Biochemist: The target is a TetR/AcrR family transcriptional regulator C-terminal ligand-binding domain-containing protein from Actinomycetes.

Target sequence: MESAASELDWDADFFAALRTLTAARVRYFYDHPLERAMTAAANLEHDPVARTAVREVVNDDYLAVLRPLIERAVDTGQLSGDTDTDALLSLLLVTLPHIALAPHIRGLDPLLGLADGDANHAVENAQRLITSLLQPHRTDEQDLRTVI

Starting minibinder: SEEEAKKFVMNFVLKVARKAGGKISREKLRRLAERLIRLVVDDDEEVEEFLEEFDEKLDKVEEELSS

Computed backbone of the complex, before any changes:
């Protein structure tokens, strides 16, 4: 995730970059089925102390990438100045692992149909979810970039 | 590849050990590592070789945690 994020121009258009990162996150487990299986198995660890440590490692990996990018987007005016950064990051910590795994676990997301098609279908629906999650934090500048 | 998957498991479980700060016994960490590597490796000798390497690297992590 860190290397995919570093290749994007977040200052030019935060929302476009986040949509691209979302696509990369979804496609990763289509291309790495063994890593997918191992990640899923680790999250089901039976020992509660180990299970907590597994979740914390995963969360730390996401936060190391996402926190500076969200803070930068607020600083550059792409996200509202009154954005609750911790609340937004909390939602992303739930959402990004979900969109990565749900295409491969039928029934995990019945509403967006993430498992109902190919990788392109999963990407499109994951991007809908991310766009909806970020909508309350968009600024007037960012609205001018989105013409639909 | 099998080599990339072994490296992933090794690095991941060692991160878990560091994050837990010594709260997870070696036996439990070893069982987690074995459960994950058996998704990739069927040969018992190859699994034991992997776990011997894991034990050596875990020794270093435990030294770091105690310093």
């Amino acid at each position: 995730m860190e290397s995919a994020a570093s290749e994007l121009d977040w200052d030019a258009d935060f929302f476009a970059a986040l949509r691209t990162l979302t696509a990369a996150r979804v496609r990763y487990f289509y291309d790495h089925p063994l890593e997918r299986a191992m990640t899923a198995a680790a999250n089901l660890e039976h020992d509660p102390v180990a299970r907590t440590a597994v979740r914390e490692v995963v969360n730390d990996d996401y936060l190391a990438v996402l926190r500076p990018l969200i803070e930068r987007a607020v600083d550059t005016g792409q996200l509202s100045g009154d954005t609750d950064t911790d609340a937004l990051l909390s939602l992303l910590l739930v959402t990004l692992p979900h969109i990565a795994l749900a295409p491969h676990i039928r029934g995990l997301d019945p509403l967006l149909g993430l498992a109902d098609g190919d990788a392109n279908h999963a990407v499109e629906n994951a991007q809908r979810l991310i766009t909806s999650l970020l909508q309350p934090h968009r600024t007037d500048e960012q609205d001018l970039r989105t013409v639909i | 590849s099998e080599e990339e998957a072994k490296k992933f498991v090794m690095n991941f479980v060692l991160k878990v050990a560091r994050k837990a700060g010594g709260k997870i016994s070696r036996e439990k960490l070893r069982r987690l590592a074995e459960r994950l590597i058996r998704l990739v490796v069927d040969d018992d000798e190859e699994v034991e070789e992997f776990l011997e390497e894991f034990d050596e690297k875990l020794d270093k992590v435990e030294e770091e945690l105690s310093s």

Structural biologist: All structures and binding effects here come from computer prediction, not laboratory measurement.

Biochemist: In the binder's first helix, is methionine in place of Phe8, with arginine in place of Lys15, predicted to help or harm binding?

Structural biologist: To help, so both carry forward. Methionine lies against the target's Glu35 and Met38, as phenylalanine does, and arginine keeps lysine's contact with target Val57 and salt bridge to Asp61. Unchanged partners leave the gain unexplained.

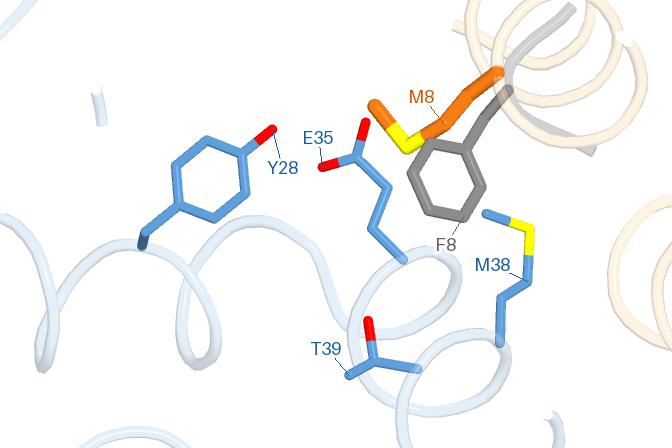
Methionine in place of Phe8 near target Glu35 and Met38, with the old side chain gray, the new orange and target residues blue. The close-ups each come from a single predicted structure, whose polar contacts are dashed; the text follows the consensus of the predictions, so the two can differ.

Biochemist: Is phenylalanine in place of Ala5, with proline in place of Arg15, expected to enhance or reduce affinity?

Structural biologist: Expected to reduce it. Phenylalanine reaches target Leu34 and Met38, whereas alanine only grazes Met38. But proline gives up the Asp61 salt bridge and tends to disrupt helices, making it the likelier cause.

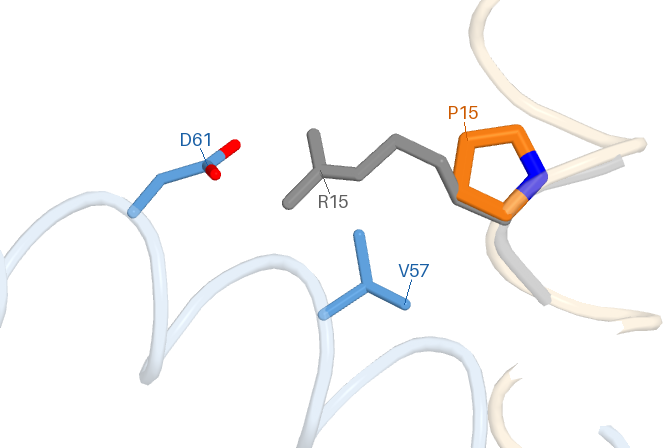
Proline in place of Arg15, beside target Val57 and Asp61.

Biochemist: Does a mutant with tryptophan in place of Arg15, glutamine in place of Val16, phenylalanine in place of Lys19 and glycine in place of Leu39 bind more tightly than the incumbent?

Structural biologist: No, far less tightly in the prediction, with no reliable placement. It removes the charges pairing with target Asp61 and Asp60, and the hydrophobic side chains against Val54, Ala37 and Met38. Blame can't be divided.

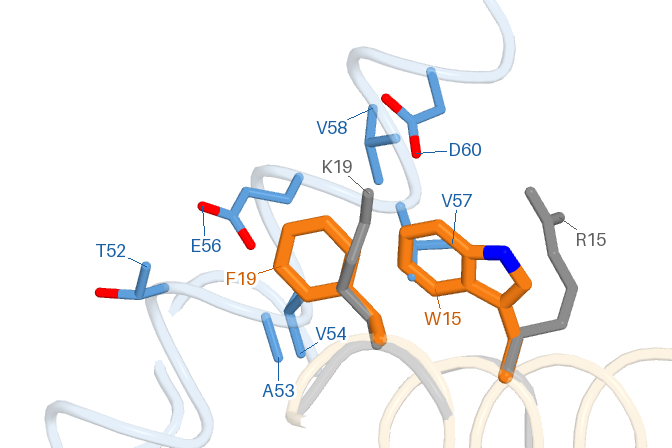
Phenylalanine in place of Lys19 and tryptophan in place of Arg15, overlaid on the earlier pose near target Glu56, Val57 and Asp60.

Biochemist: Is arginine in place of Lys23 predicted to strengthen or weaken binding?

Structural biologist: Neither; predicted binding stays about the same, and lysine stays. From this binder loop, either merely brushes target Val49.

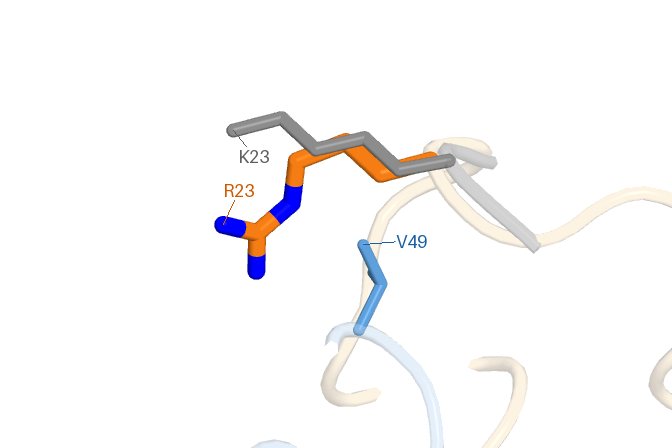
Arginine in place of Lys23, near target Val49.

Biochemist: Does tryptophan in place of Val16, with histidine in place of Arg35, help or harm?

Structural biologist: It harms predicted binding severely, leaving the pose uncertain. Valine sits against target Val54, where tryptophan may not fit. Histidine, shorter and mostly uncharged, probably can't maintain the second helix's salt bridge to target Glu45.

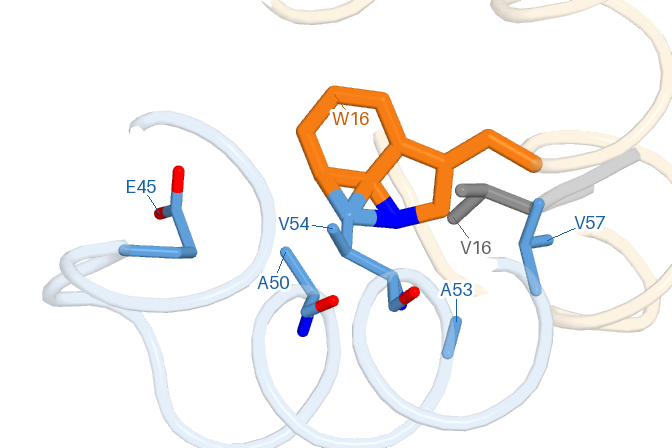
Tryptophan in place of Val16, near target Ala53, Val54 and Val57.

Biochemist: What is expected of glutamate in place of Phe12, with arginine in place of Lys19?

Structural biologist: Much lower predicted affinity, and no dependable pose. The binder's Phe12 covers target Ala42, Val54 and Val57, where burying a charge should be costly. Arginine preserves the charge facing Asp60, so I suspect glutamate, though neither is tested alone.

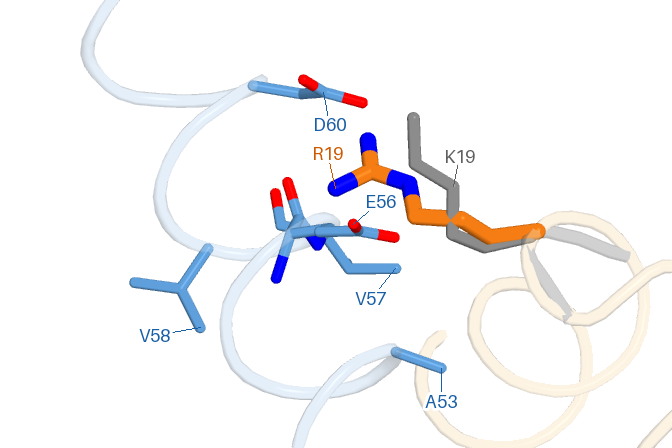
Arginine in place of Lys19, overlaid on the earlier pose near target Glu56, Val57 and Asp60.

Biochemist: With tryptophan in place of Lys28, does the binder hold more tightly?

Structural biologist: Yes, the model says, and this becomes the incumbent. Lysine's salt bridge to target Asp47 gives way to a ring resting on Glu45 and Ala50 and hydrogen-bonding to Glu45. The binder's first-helix contacts also shift toward target Leu34 and Met38, so the gain may not be purely local.

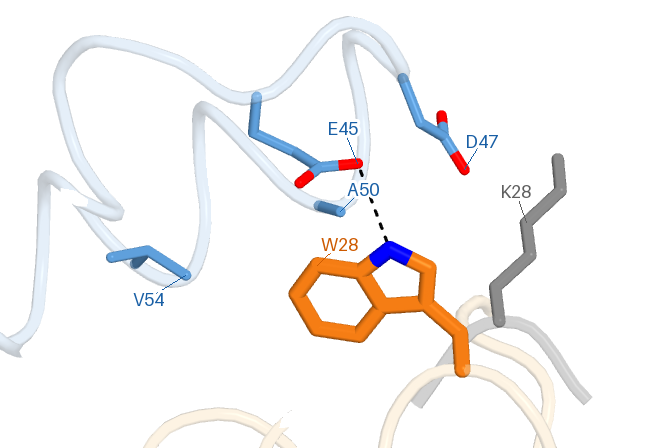
Tryptophan in place of Lys28, near target Glu45, Asp47 and Ala50.

Biochemist: Is arginine in place of Val16, with phenylalanine in place of Lys19, predicted to strengthen or weaken binding?

Structural biologist: To weaken it greatly, with no trustworthy placement. Valine now nestles among target Ala53, Val54 and Val57, an unlikely home for a long, charged side chain. Phenylalanine also can't replace lysine's salt bridge to Asp60.

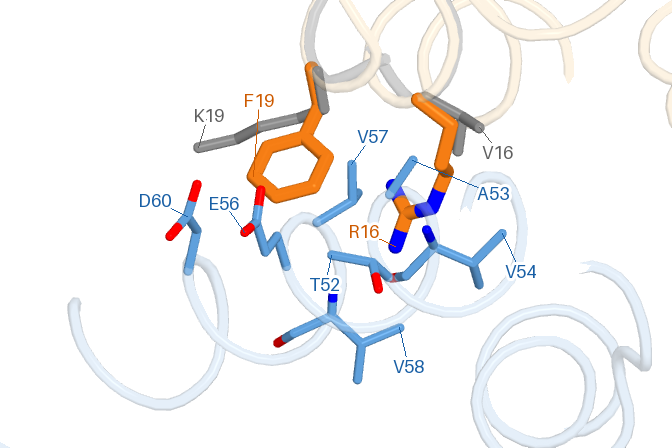
Phenylalanine in place of Lys19 and arginine in place of Val16, overlaid on the earlier pose near target Ala53, Val54, Val57 and Asp60.

Biochemist: In the second helix, does phenylalanine in place of Leu32, with glutamate in place of Leu39, help or harm?

Structural biologist: It helps predicted binding, and both are kept. Leu32 has no stable target contact, whereas phenylalanine reaches Ala41 and Val54. Glutamate touches target Leu34, as leucine does. The added hydrophobic packing is a plausible explanation, but isn't isolated.

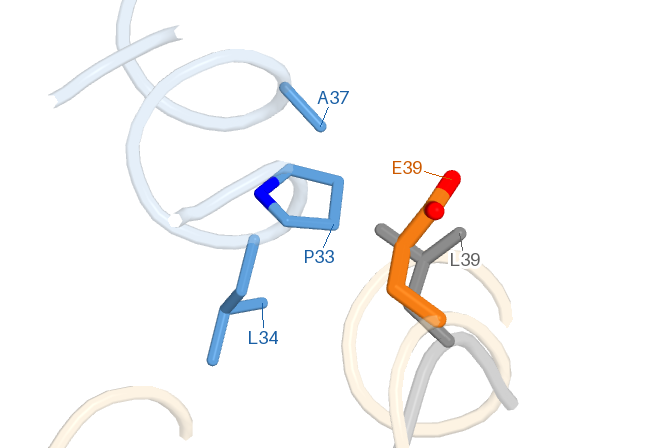
Glutamate in place of Leu39, near target Pro33, Leu34 and Ala37.

Biochemist: Is asparagine in place of Ala5 expected to enhance or reduce affinity?

Structural biologist: Expected to do neither, so it isn't adopted. Asparagine meets target Leu34 more fully than alanine, while the binder's Glu39 loses that contact.

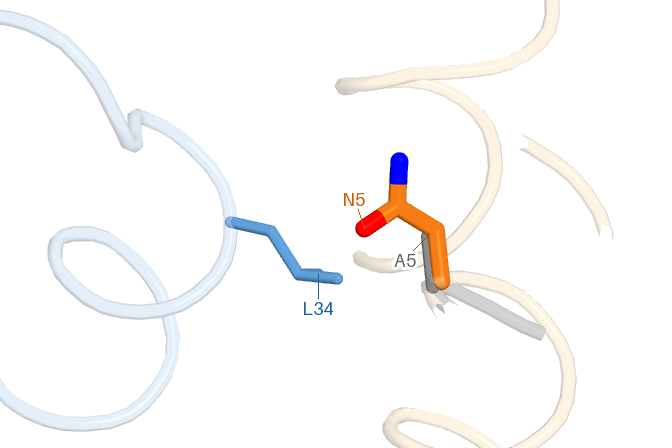
Asparagine in place of Ala5, beside target Leu34.

Biochemist: Take asparagine in place of both Glu2 and Ala5, threonine in place of Val9 and leucine in place of Ile24. Tighter than the incumbent?

Structural biologist: Yes, predicted tighter, and all carry forward. Position 2 has no lasting target contact, and Asn5 again meets target Leu34. Threonine loosens valine's contact with Leu34 and Met38, while leucine covers Val49 and Ala50 like isoleucine. None of that clearly explains the gain.

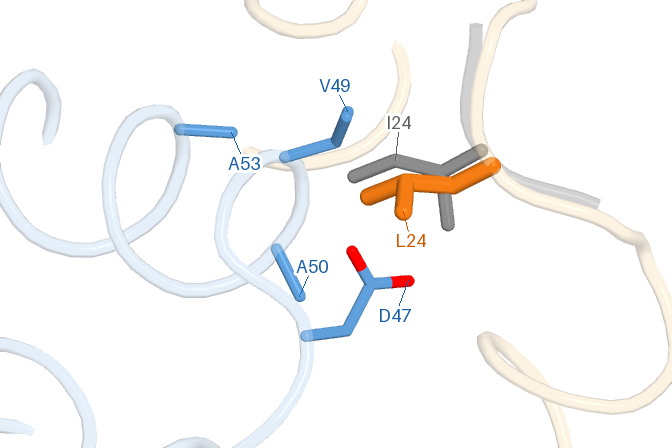
Leucine in place of Ile24, near target Val49 and Ala50.

Biochemist: Does glutamine in place of Leu24 strengthen or weaken binding?

Structural biologist: It is predicted to weaken it. Glutamine still touches target Val49 and Ala50 and adds a hydrogen bond to Asp47. Presumably that doesn't repay putting a polar amide against a hydrophobic patch.

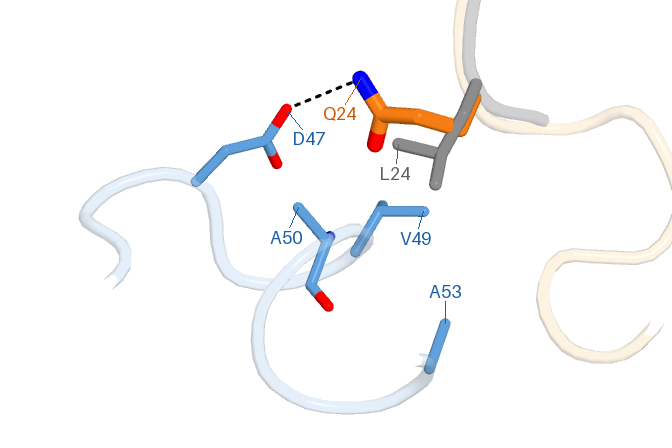
Glutamine in place of Leu24, near target Asp47, Val49 and Ala50.

Biochemist: Does phenylalanine in place of Arg15 help or harm?

Structural biologist: It harms predicted binding badly. The ring still contacts target Val57, but the Asp61 salt bridge disappears, and the binder's Lys19 loses touch with target Glu56. This lone mutation suggests that packing can't substitute for the charge.

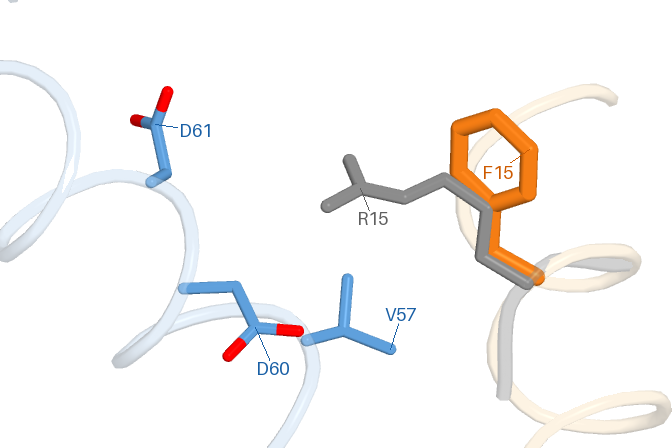
Phenylalanine in place of Arg15, near target Val57, Asp60 and Asp61.

Biochemist: Is leucine in place of Arg15, with glutamine in place of Ala20, expected to enhance or reduce affinity?

Structural biologist: Expected to reduce it sharply. Glutamine, like alanine, only skims target Ala53. Leucine keeps Val57 but forfeits Asp61, and the binder's Lys19 slips off target Ala53 and Val57. The missing salt bridge again looks responsible.

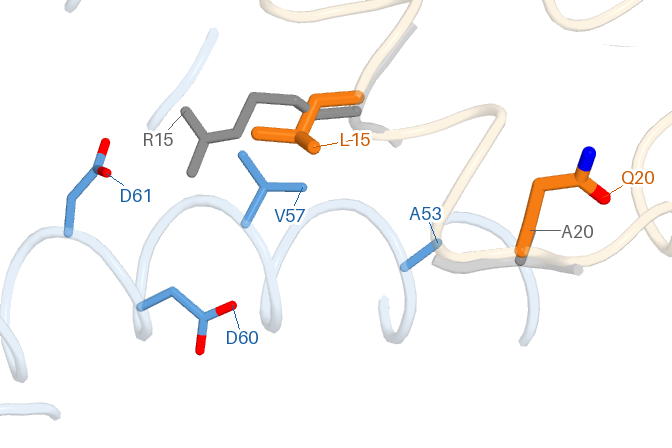
Leucine in place of Arg15 and glutamine in place of Ala20, near target Ala53, Val57 and Asp61.

Biochemist: Does leucine in place of Asn5, with threonine in place of Met10, arginine in place of Glu52 and proline in place of Lys60, bind more tightly?

Structural biologist: No, about as tightly in the prediction, so the incumbent stands. Leucine takes over asparagine's contact with target Leu34. The other positions, including 52 and 60 in the binder's third helix, don't consistently touch the target.

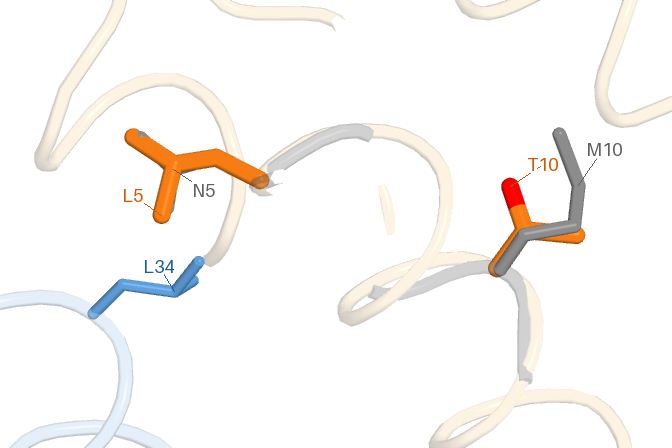
Leucine in place of Asn5 and threonine in place of Met10, with target Leu34.

Biochemist: Is lysine in place of Trp28, with aspartate in place of Arg31, predicted to strengthen or weaken binding?

Structural biologist: Neither, and the incumbent stays. Lysine trades tryptophan's packing on target Glu45 and Ala50 for the Asp47 salt bridge, while position 31 stays off the interface. The binder's Phe32 now reaches Glu45 and may compensate, so tryptophan's earlier advantage could depend on context.

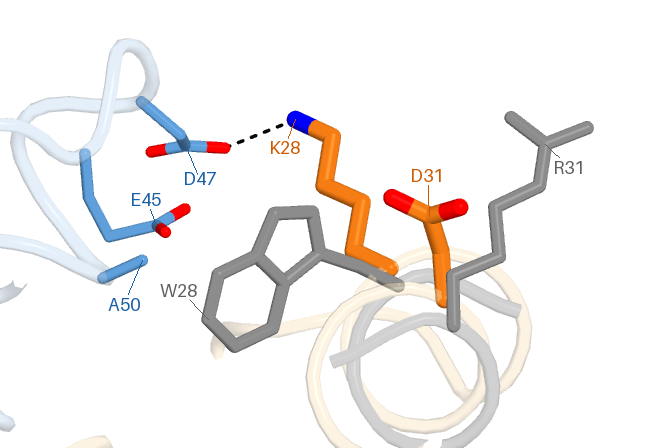
Lysine in place of Trp28 and aspartate in place of Arg31, with target Glu45, Asp47 and Ala50.

Biochemist: Does valine in place of Leu24 help or harm?

Structural biologist: Neither, really, in the prediction, so leucine remains. Valine covers the same target Val49 and Ala50, suggesting that hydrophobic character matters more here than exact size.

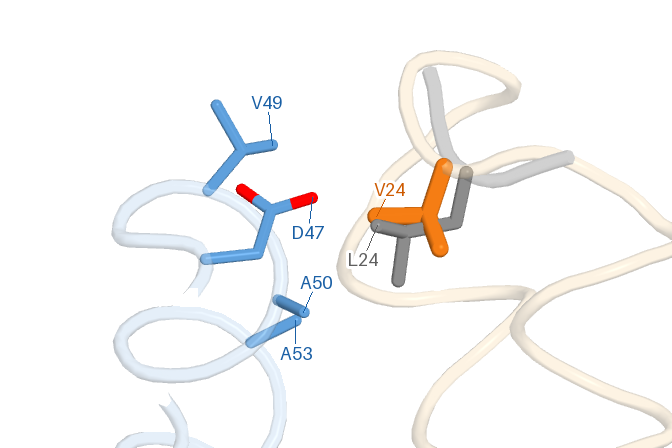
Valine in place of Leu24, near target Val49 and Ala50.

Biochemist: Which design is best overall?

Structural biologist: The incumbent, carrying Asn2, Asn5, Met8, Thr9, Arg15, Leu24, Trp28, Phe32 and Glu39. It is predicted to bind far better than the start, with a confidently modelled interface.

Final sequence: SNEENKKMTMNFVLRVARKAGGKLSREWLRRFAERLIREVVDDDEEVEEFLEEFDEKLDKVEEELSS

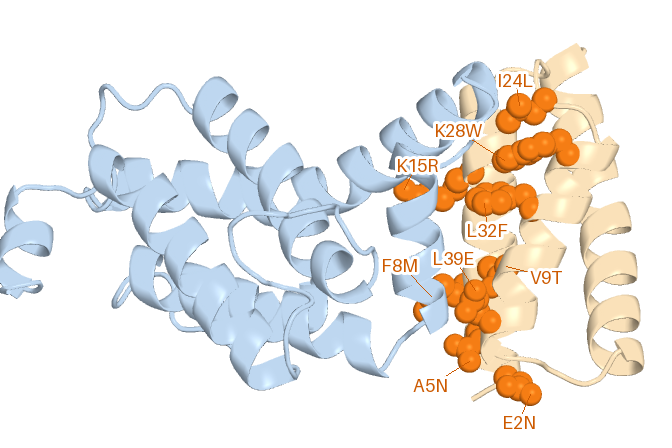
The final complex, target pale blue and binder pale orange, with side chains differing from the start as orange spheres.

Biochemist: So what does this target want from a binder?

Structural biologist: The predictions favor a hydrophobic center bordered by positive charges. The binder's Phe12, Val16 and Phe32 gather around target Val54, while its Met8 and Leu36 cover target Met38. Binder position 24 suits an aliphatic side chain against target Val49 and Ala50. Around these, the binder's Arg15, Lys19 and Arg35 pair with target Asp61, Asp60 and Glu45 respectively, with the evidence clearest for Arg15. Binder position 28 accepts tryptophan or, in some settings, lysine, and position 5 is permissive.

The predictions argue against losing the positive charge at binder position 15 or putting polar glutamine at 24. They also disfavor charge at 12, large or polar residues at 16, and removing the charge at 19 or 35, although those mutations only appear in combination.